# Tuning a minibinder against NADH dehydrogenase

The starting design is a helical minibinder of 86 residues that lays helices 3 and 4 against NADH dehydrogenase from Thermotogae. Every structure and outcome described here is computed, and none has been tested in the laboratory.

Target sequence, possibly a single domain of the protein: MSKVKVEICVGTTCHIMGSYALVDTLESLPSWIKEKIDYKLSPCFDVCHGHMKPPIVKVEGQYYENMTPDDLKRVIMEILERGDKI

Starting design: RIKEIFDRLSKKYPKHKKDFEKLLDKIEKKIDKNGDKKKDIIDKIIDIFEFNIKLFEEQNKDDENADDKILIEMKDFYFAIELILN

Modelled complex:
């Protein structure tokens, strides 16, 4: 089973808007969840200077806007449940 | 500080040199308009931008599209400056 791919935007605007709180969120997850996630920090996706609100996270190729720690946990858990990775 | 960073990036990523020059002019005018009142916050944003550029350079060392991608980071820096100063 492949891991869930998470890319957290750490571009200057997203950084200012709290993207590293999202990194902390991923690192605080229980070990049995973290082992199913493969995340990296990504430069600006160029999607937030008009329509999408920072901070931006890309999960399994899909962009998510205005992400909070709770939103990130929810998205990841939904994907893990859908893929029978839980 | 900003001019030095932009000059270095312009030499390393020459494809969009004119766009870099336009962005630098816009940024300097925006900062000059605010005087010294927000120098501390501007310095922090510059520190964040430098950190993000170091990360970018490591991640895109051999990327043939790096010139286009770095322009995105520089535009995002301008957006961050506007966000904080407005």
């Amino acid at each position: 089973m492949s891991k869930v791919k998470v890319e957290i935007c750490v571009g200057t605007t997203c950084h200012i808007m709290g993207s590293y709180a999202l990194v902390d969120t991923l690192e605080s997850l229980p070990s049995w969840i973290k082992e199913k996630i493969d995340y990296k920090l990504s430069p600006c996706f160029d999607v937030c200077h008009g329509h999408m609100k920072p901070p931006i996270v890309k999960v399994e190729g899909q962009y998510y806007e205005n992400m909070t720690p709770d939103d990130l946990k929810r998205v990841i858990m939904e994907i893990l449940e859908r893929g029978d990775k839980i | 500080r900003i001019k030095e960073i932009f000059d270095r990036l312009s030499k390393k990523y020459p494809k969009h040199k004119k766009d870099f020059e336009k962005l630098l002019d816009k940024i300097e005018k925006k900062i000059d308009k605010n005087g010294d009142k927000k120098k501390d916050i501007i310095d922090k944003i510059i520190d964040i931008f430098e950190f993000n550029i170091k990360l970018f350079e490591e991640q895109n060392k051999d990327d043939e599209n790096a010139d286009d991608k770095i322009l995105i980071e520089m535009k995002d820096f301008y957006f961050a400056i506007e966000l904080i100063l407005n």

On helix 3, I45 rests against target I16, I48 against target T12 and H15, and F56 against target P43, while N52 and Q59 supply hydrogen bonds. On helix 4, I72 and E73 meet the loop around target C44, and D76 hydrogen-bonds to target T12, T13 and H49. Target residues are always labelled as such; all others belong to the binder. Each design is built on, and compared with, the baseline, meaning the best design so far.

## The edges of the site and the target strand

The first design combines Q59S in helix 3 with I72M in helix 4 and scores below the baseline. Methionine keeps isoleucine's contacts with target C44 and D46, but the short serine loses glutamine's hydrogen bond to the backbone of target L41. Either mutation could be responsible, and neither is kept.

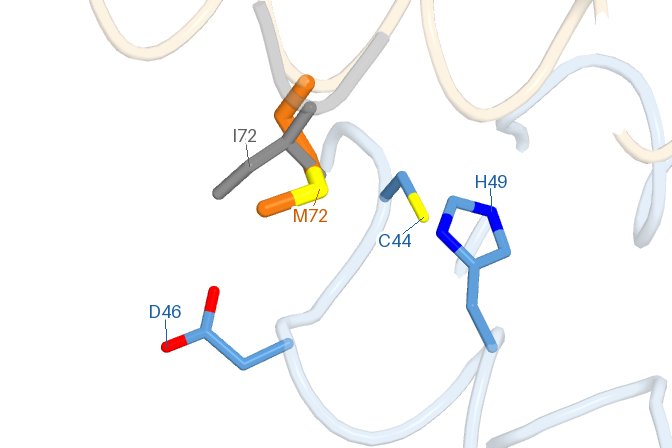
I72M beside target C44, D46 and H49, with the old side chain in gray, the new one in orange and target residues in blue. Each close-up shows one of several predicted models, with close polar atoms joined by dashes; the description keeps to bonds found in a majority of the models.

F79D and L83S, toward the end of helix 4, are predicted to impair binding. F79 covers target T13 and H49, and L83 grazes target T13 and M17, whereas neither polar replacement holds a lasting contact. Lost hydrophobic cover is a plausible cause, and the baseline stands.

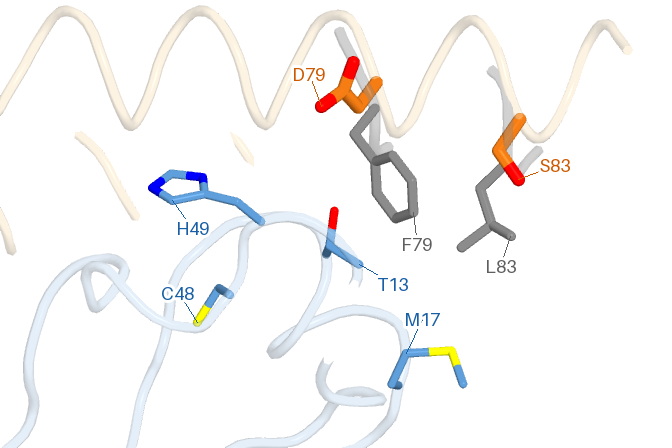
F79D and L83S with target T13, M17, C48 and H49.

L55F and Q59E, in helix 3, are predicted to improve binding. Leucine only brushes target V10 and L41, while the larger ring lies across target V10, L41, S42 and P43. E59 gives up the hydrogen bond to target L41, so the added packing seems the likelier source of the gain, though it is not tested alone. Both mutations enter the baseline.

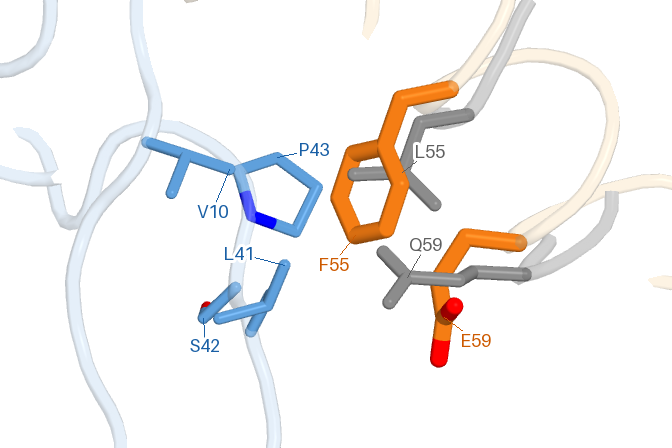
L55F and Q59E with target V10, L41, S42 and P43.

## The target helix and the cysteine-bearing loop

With I48N in helix 3 and F77S in helix 4, the modelled interface deteriorates sharply. In the baseline, I48 sits against target T12 and H15, and F77 skims target T12. The mutant cannot be placed reliably on the target and is dropped. Making both positions polar may disturb the interface, the binder's own fold, or both.

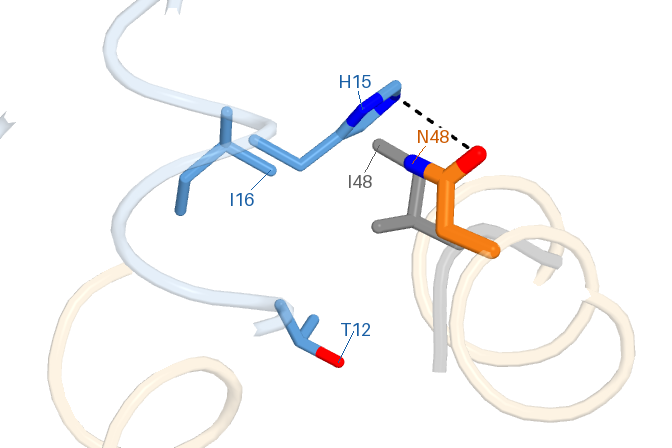
I48N with target T12, H15 and I16.

The design carrying N60H and I72S scores far below the baseline and is set aside. Position 60, in helix 3, stays at the fringe of target P43. Serine at 72 retains only a trace of isoleucine's packing against target C44 and D46, suggesting that it is too small to support this loop.

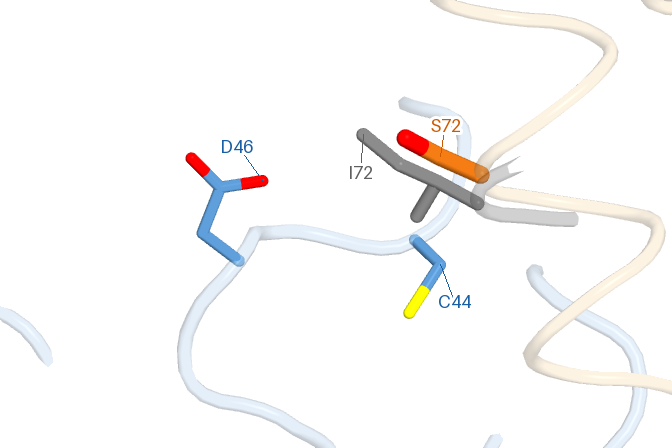
I72S with target C44 and D46.

F49S and F51M, in helix 3, are expected to hurt. Position 49 remains marginal to target T12, while methionine loses most of the contact F51 makes with target H15 and Y20. F55 also slips off target V10 and S42, so the cost may come from a wider shift along the helix. The baseline is unchanged.

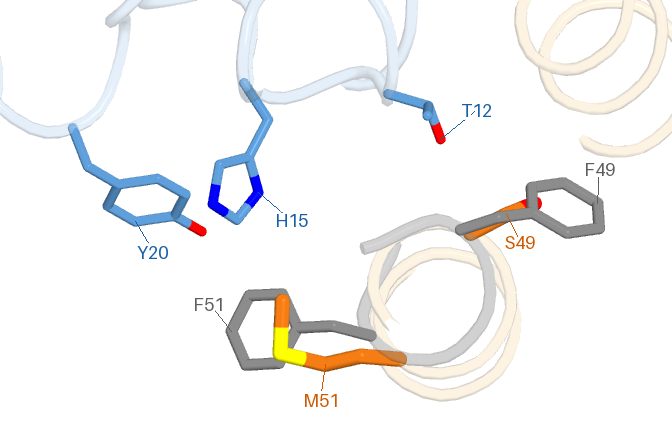
F51M and F49S with target T12, H15 and Y20.

Together, F51V, I72L and A80L are predicted to impair binding severely. V51 falls out of contact, L72 loosens on target C44 and D46, and L80 trades alanine's close fit against target T13 for glancing contacts. A leucine may be too bulky there, but the three effects cannot be separated. None is retained.

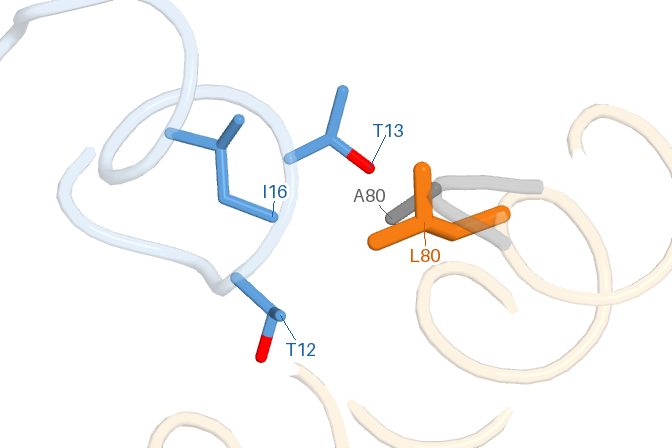
A80L with target T12, T13 and I16.

## Helix 3 and positions away from the target

E4R in helix 1 and I45V in helix 3 are expected to help, and both are carried forward. Position 4 has no persistent target contact in either form, and valine meets target I16 just as isoleucine does. The contacts do not explain the gain.

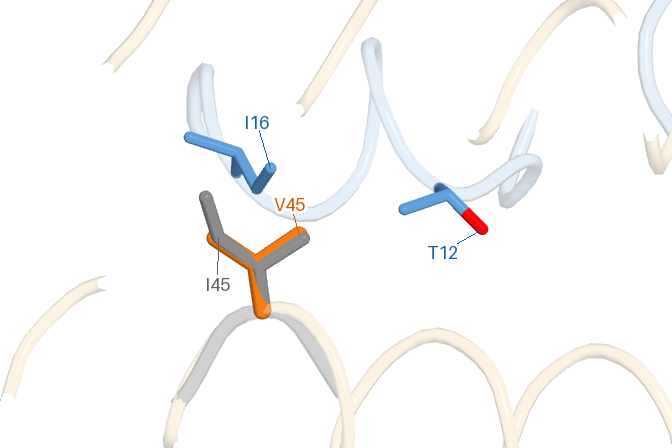
I45V with target T12 and I16.

F55Y and A80S each add a hydroxyl group, and the design scores far below the baseline. S80 still sits against target T13, but tyrosine loses the broad contact of F55 and merely grazes target L41. A reasonable inference is that this patch accommodates the extra polar group poorly. Both mutations are discarded.

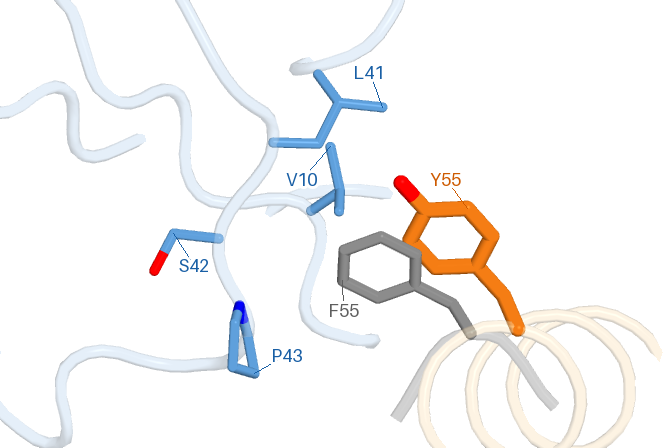
F55Y with target V10, L41, S42 and P43.

When F51K is paired with F55L, the modelled interface deteriorates. K51 keeps only a faint touch on target H15, L55 leaves the patch around target L41, and F56 loses target P43. This is consistent with a preference for phenylalanine at 55, and the baseline stays.

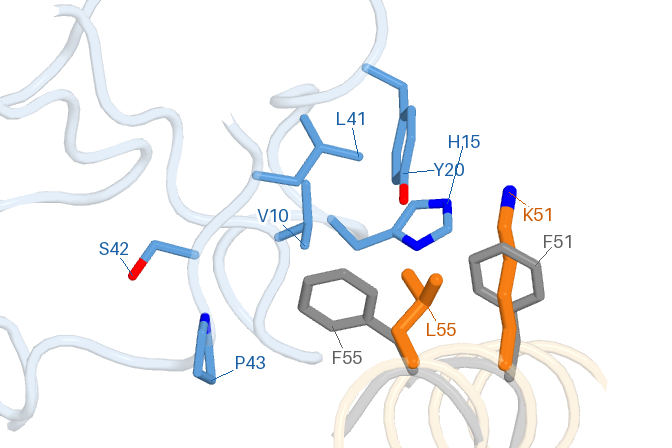
F55L and F51K with target V10, H15, Y20, L41, S42 and P43.

L9I, F51L and I84V, in helices 1, 3 and 4, are predicted to improve binding, and all join the baseline. Positions 9 and 84 do not steadily engage the target before or after, and L51 exchanges the ring's packing against target H15 and Y20 for a light touch on the histidine. The contacts offer no reason for the gain, but the ring at 51 is evidently dispensable. Its loss in earlier designs need not be what lowered them.

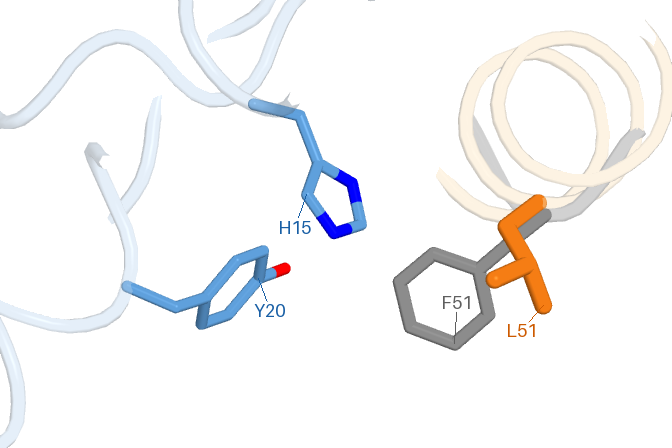
F51L with target H15 and Y20.

## Helix 4 and the hydrogen-bond network

F77Y and L83D are expected to hurt greatly, and no reliable binding arrangement emerges. In the current baseline, F77 lies at the margin of target T12, and L83 rests against target M17. A charged aspartate is probably a poor partner for that methionine, although the tyrosine may contribute. Neither is adopted.

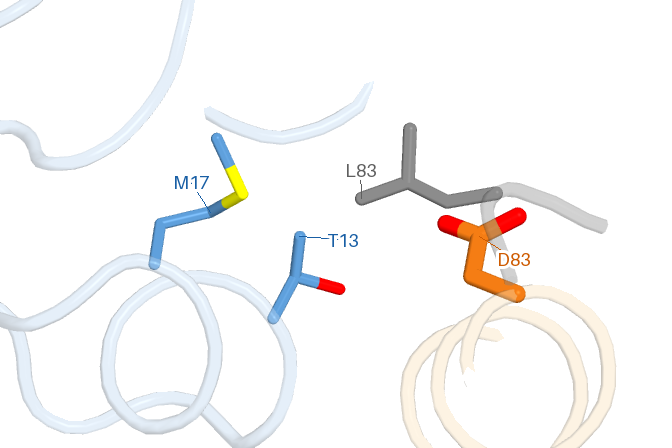
L83D with target T13 and M17.

The design with N52M, F55T and D76N scores far below the baseline and is rejected. Its position on the target is uncertain, so only the old contacts can guide us. Methionine cannot reproduce the N52 hydrogen bond to target T12, threonine lacks the reach of F55, and asparagine removes the charge from the network linking D76 to target T12, T13 and H49. Any of these could matter.

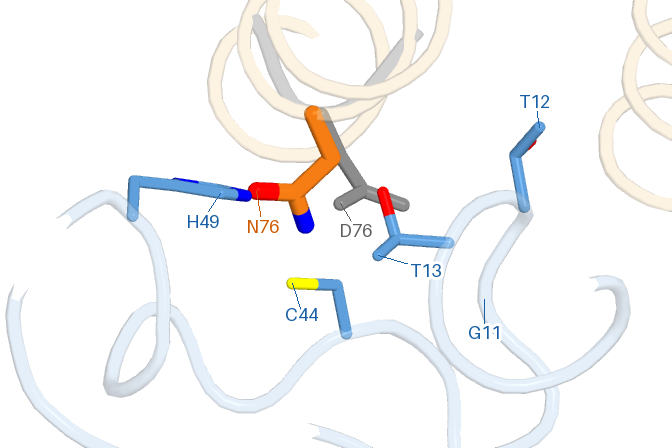
D76N, with the variant laid onto the baseline's pose, beside target G11, T12, T13, C44 and H49.

V45I and E73Q are predicted to impair binding and are not kept. I45 still meets target I16, and Q73 preserves both the packing on target P43 and C44 and the hydrogen bond to the latter's backbone. The contacts leave this loss unexplained, though valine at 45 again belongs to the better design of the pair.

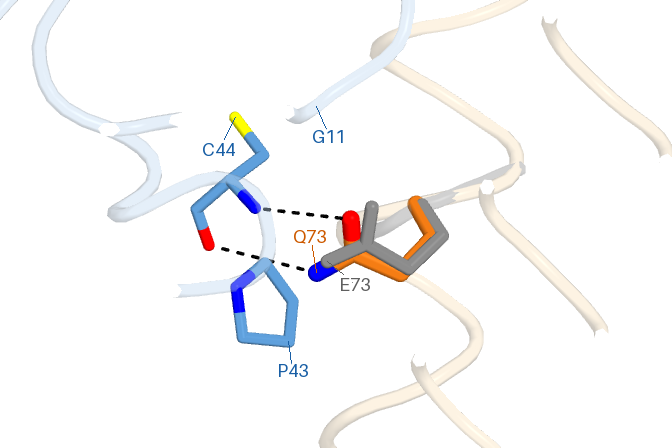
E73Q with target G11, P43 and C44.

## Around target T12 and H15

I48V and N52H leave predicted binding about the same. Valine keeps target T12 and H15 and adds target I16. Histidine stays against target G11, reaches target P43, and hydrogen-bonds to the backbone of target V10 instead of to target T12. The pair appears to be a comparable alternative, and the baseline is retained.

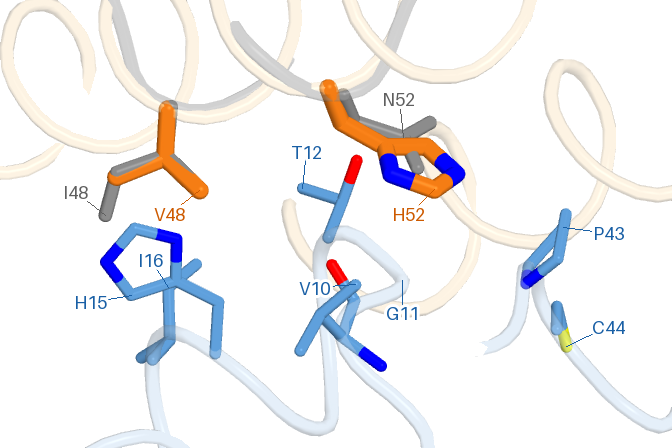
N52H and I48V with target V10, G11, T12, H15, I16 and P43.

With I48S and F77Y, the modelled interface deteriorates. Serine gains a hydrogen bond to target H15 but loses the packing against target T12, while position 77 remains peripheral. The new bond may not repay the lost nonpolar surface, though F77Y could share the blame. Both mutations are left out.

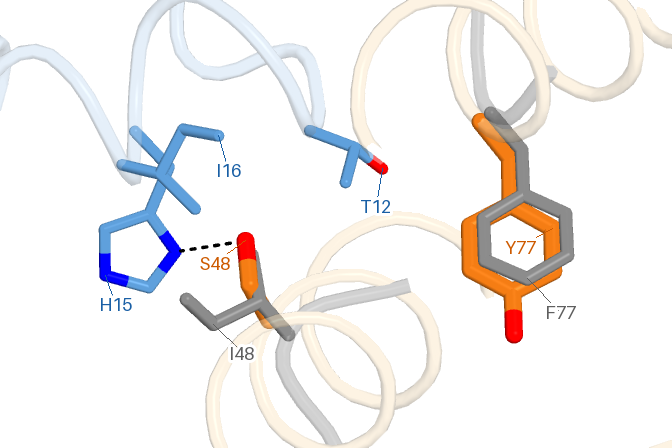
I48S and F77Y with target T12, H15 and I16.

## The interface as a whole

The best design carries E4R, L9I, I45V, F51L, L55F, Q59E and I84V. It scores far above the starting design, and its interface is predicted with confidence.

Final design: RIKRIFDRISKKYPKHKKDFEKLLDKIEKKIDKNGDKKKDIIDKVIDIFELNIKFFEEENKDDENADDKILIEMKDFYFAIELVLN

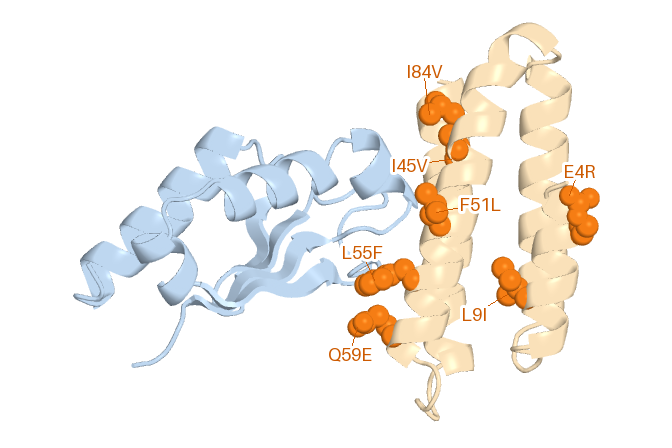
The final complex, with the target in pale blue, the binder in pale orange and side chains that differ from the start as orange spheres.

On helix 3, the predictions favor phenylalanine at 55, spanning target V10 and L41 to P43, with F56 alongside. They favor branched nonpolar residues against the target helix, namely valine at 45 and isoleucine or valine at 48, and a hydrogen-bonding residue at 52. On helix 4, they favor keeping I72 and E73 on the loop around target C44, D76 in its polar network, a small alanine at 80, and hydrophobic F79 and L83 over target T13, H49 and M17.

Because mutations always come in groups, these preferences are inferences. They argue against tyrosine or smaller residues at 55, against serine at 72, and against polar or charged replacements at 48, 79 and 83.